The target is a peroxiredoxin from unclassified Candidatus Aminicenantes.

Target sequence: MAKKMVLALASSGVEKLTVGGIILSGAVAQDMEVKVFLLLGGAYAFRKDVADKIQDPGEAHYNKEELLNGFQRANVPYWLDYYKQAKELGNVTFLLCGTAGKIWISDKPEDFVDLVDEVCGIGEYISSIEEADFHIII

Starting nanobody, numbered sequentially like the target: EVQLVESGGGLVQAGGSLGLSCSASGLTSSNFLTGWYRQAPGKQREFVARIFSLGVTDYADTVKGRFTISRDNAKNTVYLQMNSLKPEDTAVYYCSSRVSRDLEYWGQGTLVTVSS

Folding the sequences together gives this model.
């Protein structure tokens, strides 16, 4: 049976979203089933009107230009591309925390990028991590 | 129709190196997960290495540190550099490319023989 991962996106800094995408891609490369939970920061970043515009680091002491130049030098694509590729090529479900969605805009999937599959509450998150082989919050 | 063609197989002495390539034609998506698998006579096919079109890689424990997978997206080609080869690496090496969750293509295979 495939191993199960829960990946929670709690941050909207571009460096955190990028690392999350790389982790997700690695899990897909190992044929894992992954549930991606969009918590507060993830819910913000996955809004239709936001997702293509995130370039700021979340860490206050990071130099933005240095980080973005580093991404370019290392051929790191825009963070959202990792999530799109992983869902296309793997067993990945994206779950929006309904409360987190409402904090920013709504609990309606149509206000978020097409990757979002379901809206959920904290109970589903807790049950999912209980069943998972791996659980990561970033 | 997607076709995968492996090349670079051959005979090499233990401790030597060999480079394999996998050329794809007919791809309609820029997103794919391409990998190498190998099958020795009388054994089951086993995973060797995989690479996403966006560059994320994964390796079997038995080849880590010795094998390197890479890609040239402009040529639709994935490479496997095999260093420090052992007789146990002798197998037919198959290229495989997943183009959607449920759709995967396979090449015909290329024989690698590592002599003691």

All structures and effects on binding here are a model's predictions, and none has been measured.

The first variant, R98G, removes a CDR3 arginine that forms a salt bridge with target Asp31 and a hydrogen bond to the backbone of target Leu89. The predicted result is a major setback, and the starting design remains the current lead. The model cannot place this variant reliably on the target. Glycine can make neither side-chain interaction, suggesting that Arg98 anchors the binder.

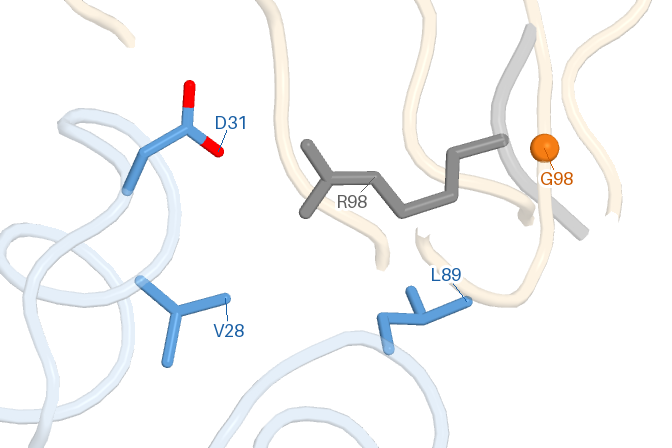
R98G overlaid on the earlier design's pose near target Val28, Asp31 and Leu89, with the old side chain gray, the new one orange and target residues blue. These views use one predicted model apiece and draw its polar contacts as dashes; a bond that most other predictions lack is treated as absent in the text.

F32V shrinks a CDR1 residue that only grazes target Gln85 and Leu89. Carrying it, the binder is expected to attach about as firmly, and Phe32 stays. Valine still brushes Leu89, and the ring probably had little contact to lose.

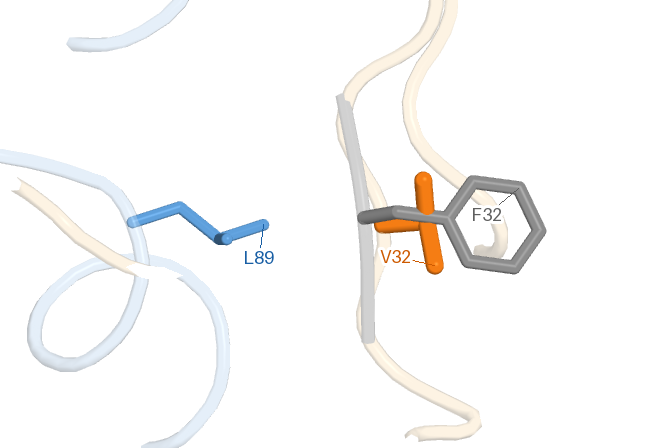
F32V beside target Leu89.

S53G removes a CDR2 hydroxyl that hydrogen-bonds to target Gln85. The modelled hold is looser, so Ser53 stays. Glycine hardly reaches Gln85, and the binder also loses the Leu54 backbone bond to that residue, along with polar contacts from Ser29 and Arg50. New contacts from binder Asn31 and Leu33 do not compensate. Serine may help seat the whole loop.

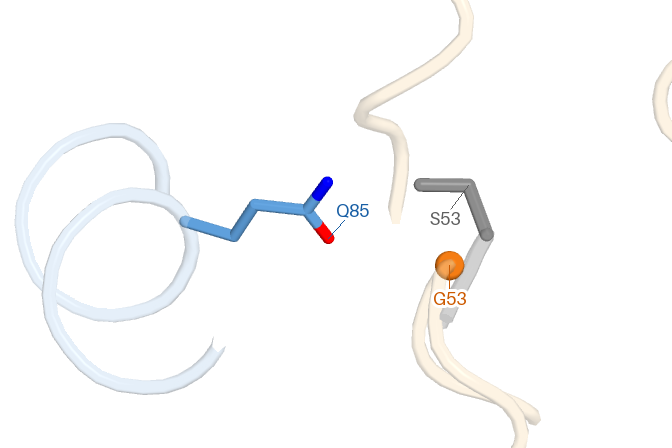
S53G beside target Gln85.

N31G+L33I changes two CDR1 residues. Binder Asn31 rests against target Gln85 and Glu88 and hydrogen-bonds to the latter, while Leu33 skims target Val28, Ala29 and Leu89. The model says the pair weakens the interface, and neither is kept. Ile33 settles against Leu89, but Gly31 makes only faint contact, and binder Ser29 loses its bond to Glu88. Stripping the side chain from position 31 is a plausible cause, though the two effects cannot be separated.

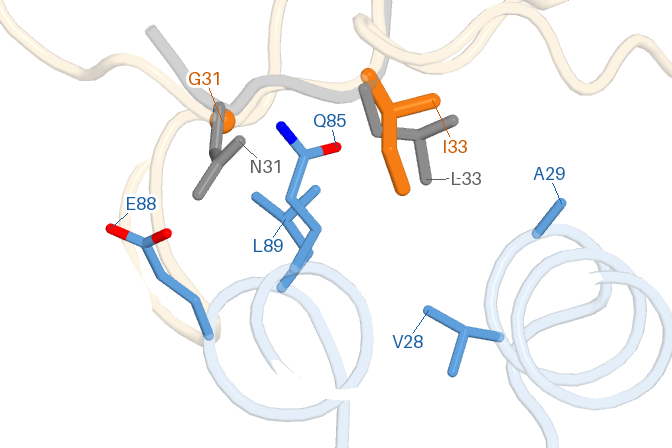
N31G+L33I with target Val28, Ala29, Gln85, Glu88 and Leu89.

L54I alters a CDR2 leucine that lies against target Pro77, Asp81, Tyr82 and Gln85, with a backbone hydrogen bond to Gln85. Taken on its own, it appears to disfavor predicted binding, and Leu54 stays. Isoleucine keeps all these contacts, so they do not explain the result. Branching nearer the backbone may suit this loop less well.

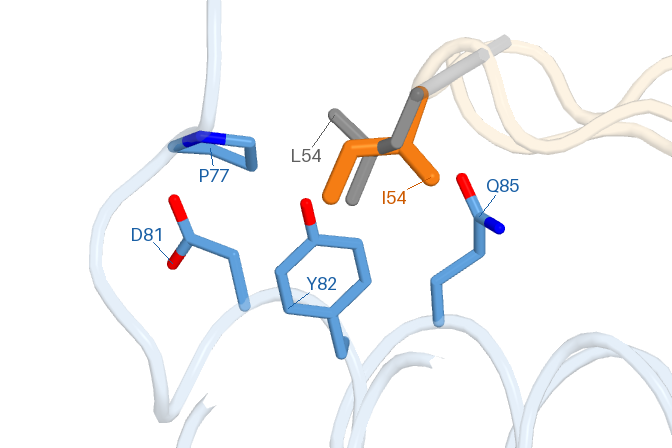
L54I with target Pro77, Asp81, Tyr82 and Gln85.

N31Y puts an aromatic ring in place of the binder asparagine that contacts target Gln85 and Glu88. The prediction is an improvement, and this variant becomes the current lead. Tyrosine spreads across Lys84, Gln85, Glu88 and Leu89, where a target helix meets CDR1. That broader packing seems to outweigh the lost hydrogen bonds to Glu88 and the lost salt bridge between binder Arg50 and target Asp31.

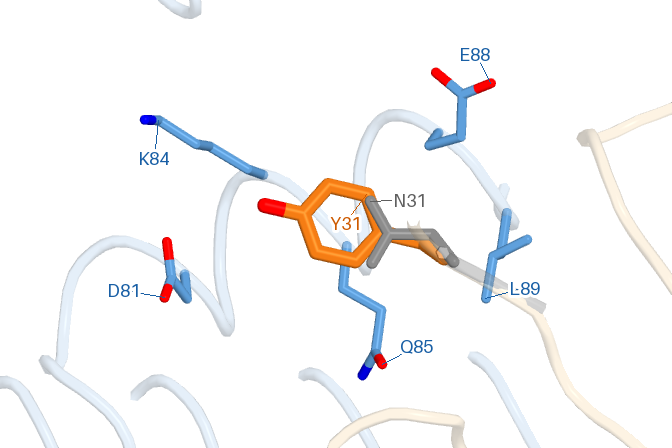
N31Y with target Asp81, Lys84, Gln85, Glu88 and Leu89.

S30R+F52L changes CDR1 Ser30, which has no lasting target contact, and CDR2 Phe52, which sits against target Ser25, Val28, Ala29, Gln85 and Leu89. With both, the binder is predicted to attach more firmly, and they join the current lead. Arg30 forms a salt bridge with target Asp81, though it also lies near the like-charged Lys84. Leu52 covers just Ser25, Ala29 and Gln85. Elsewhere in the binder, Arg50 recovers its salt bridge and Ser53 adds a backbone bond to Gln85. The smaller leucine may let CDR2 settle closer, but neither substitution can be credited alone.

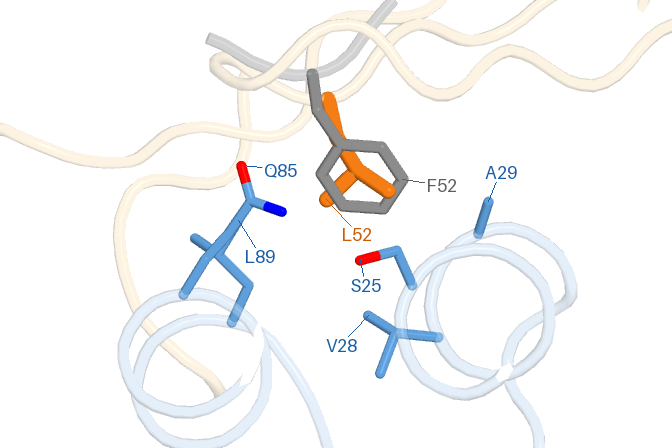
F52L with target Ser25, Val28, Ala29, Gln85 and Leu89.

D58Y replaces a CDR2 aspartate that makes only glancing contact with target Ala29 and Gln30. The computed hold is tighter, and Tyr58 is carried forward. Its ring lies against both residues, while binder Arg50 gives up its packing against Ala29. A larger, uncharged side chain probably covers this helix end better than a short carboxylate, which is costly to take out of water.

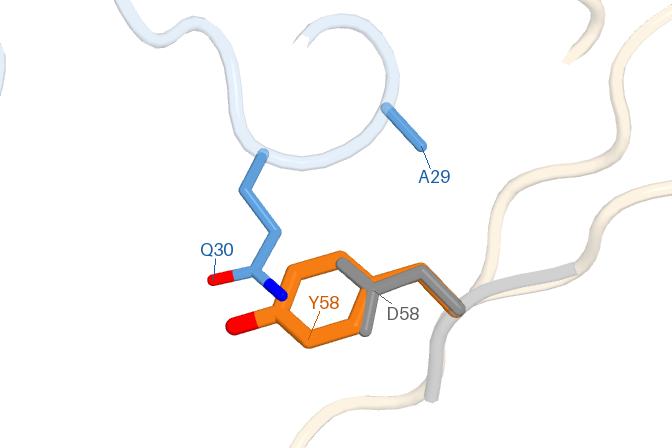
D58Y with target Ala29 and Gln30.

Y31L replaces the binder tyrosine, which in the current lead hydrogen-bonds to target Asp81 and covers Lys84, Gln85 and Leu89. The model says this greatly weakens the interface, so Tyr31 stays. Leucine contacts only Gln85 and Glu88, and neighboring Arg30 loses its salt bridge to Asp81. Hydrophobicity alone seems insufficient here without the reach and flat face of the ring.

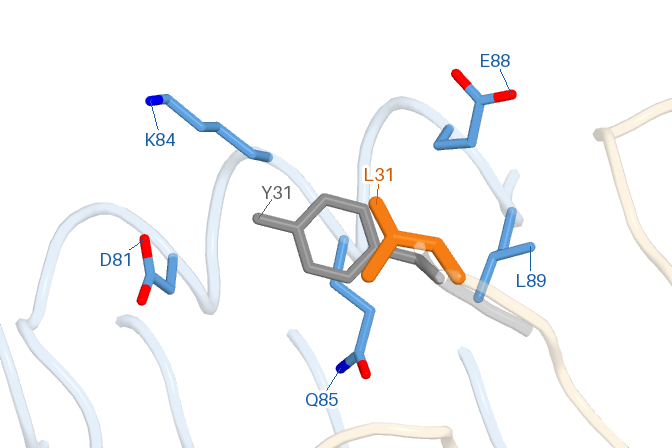
Y31L with target Asp81, Lys84, Gln85, Glu88 and Leu89.

R30Q+L33Y replaces the binder arginine paired with target Asp81 and the leucine that skims target Val28, Ala29 and Leu89. Together they appear strongly to disfavor predicted binding, and both are dropped. The new glutamine finds no stable partner, while Tyr33 presses against Leu89. The lost salt bridge or the added bulk could be responsible, and this variant alone cannot tell them apart.

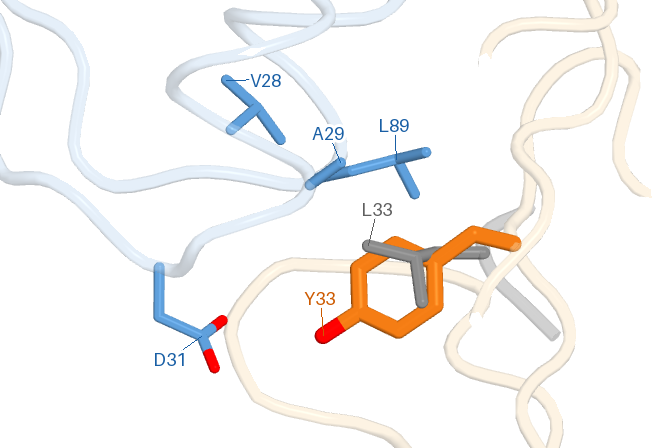
L33Y with target Val28, Ala29, Asp31 and Leu89.

V99I enlarges a CDR3 residue in light contact with target Glu88 and Leu89. The predicted change is roughly neutral, and Val99 stays. Isoleucine touches the same pair just as lightly, so the extra carbon probably finds little to cover.

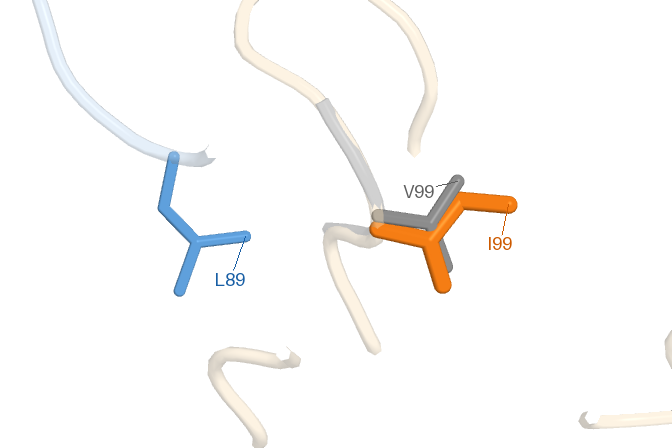
V99I beside target Leu89.

L52Y replaces the CDR2 leucine that now rests on target Ala29 and Gln85. Carrying it, the binder is expected to attach far less firmly, and Leu52 stays. Tyrosine contacts target Ser25, Ala29, Gln85 and Leu89 and hydrogen-bonds to the backbones of the first two, but binder Ser53 loses both bonds to Gln85. Since phenylalanine fit here earlier, the added hydroxyl may force the ring into a position that unseats the loop.

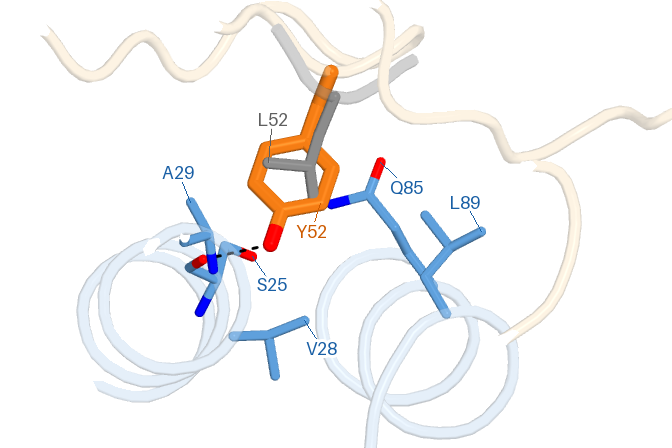
L52Y with target Ser25, Val28, Ala29, Gln85 and Leu89.

L52G removes the same side chain from its place against target Ala29 and Gln85. The modelled hold is looser, and Leu52 again stays. Glycine scarcely meets Gln85, and although binder Leu33 and Arg50 pick up packing against Ala29, a gap probably remains. The site seems to need a moderately sized nonpolar group.

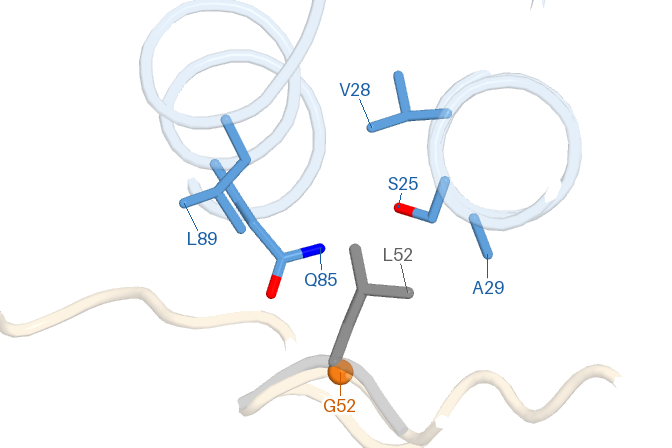
L52G with target Ser25, Val28, Ala29, Gln85 and Leu89.

Y58L swaps out the binder ring lying against target Ala29 and Gln30. The model says the interface stays about as strong, and Tyr58 is retained. Leucine covers the same residues, suggesting that nonpolar bulk matters here more than aromaticity or a hydroxyl.

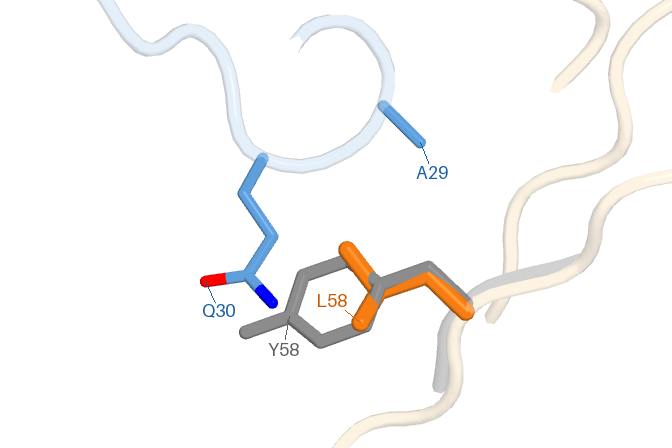
Y58L with target Ala29 and Gln30.

R30M removes the binder charge that pairs with target Asp81 and sits near Lys84. Taken on its own, it appears about neutral for predicted binding, and Arg30 stays. Methionine makes no persistent contact, and binder Tyr31 loses its hydrogen bond to Asp81. These bonds therefore seem dispensable, perhaps because repulsion from Lys84 offsets the salt bridge. That points tentatively to L33Y as the problem in R30Q+L33Y, although glutamine is never tested alone.

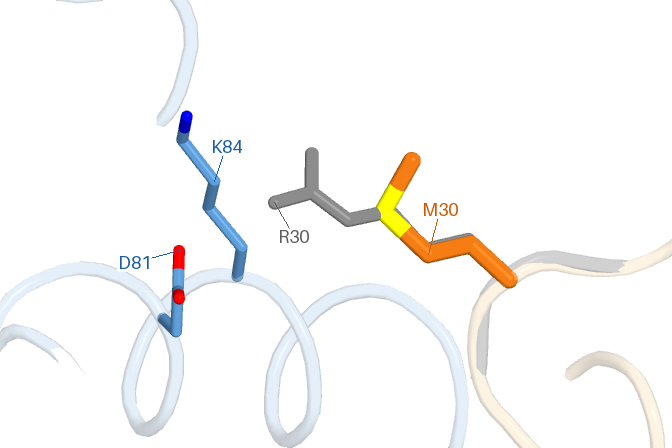
R30M with target Asp81 and Lys84.

The best design overall carries S30R+N31Y+F52L+D58Y. It is predicted to bind far better than the starting nanobody, and its interface is modelled with confidence.

Final sequence: EVQLVESGGGLVQAGGSLGLSCSASGLTSRYFLTGWYRQAPGKQREFVARILSLGVTYYADTVKGRFTISRDNAKNTVYLQMNSLKPEDTAVYYCSSRVSRDLEYWGQGTLVTVSS

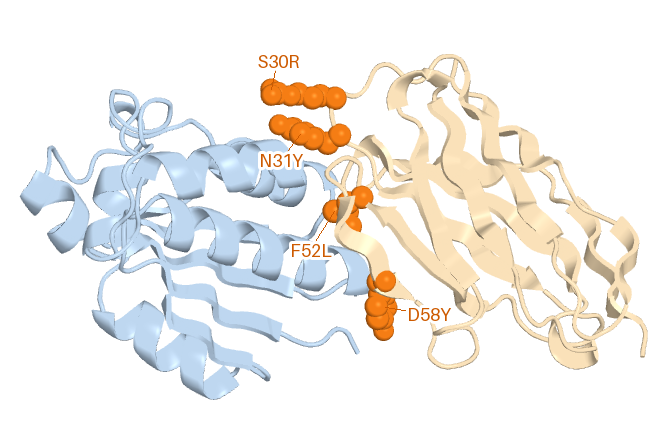
The final complex, with the target pale blue, the binder pale orange and side chains that differ from the start shown as orange spheres.

Against this target, the predictions favor close packing on the helical stretches around its Ala29 and Gln85, held by a few polar anchors. In the binder, that means tyrosine at 31, leucine at 52 and 54, and tyrosine or leucine at 58. Ser53 bonds to target Gln85, and Arg98 ties down target Asp31 and the Leu89 backbone. Binder Arg50 also pairs with Asp31 and Arg101 contacts target Glu88, Gly90 and Asn91, though neither is varied. Binder positions 30, 32 and 99 tolerate the single substitutions tried.

The predictions argue against glycine at binder positions 52, 53 or 98, leucine at 31, isoleucine at 54, tyrosine at 52 and, less certainly, tyrosine at 33. New contacts do not appear to pay when they cost the binder its hydrogen bonds to target Gln85.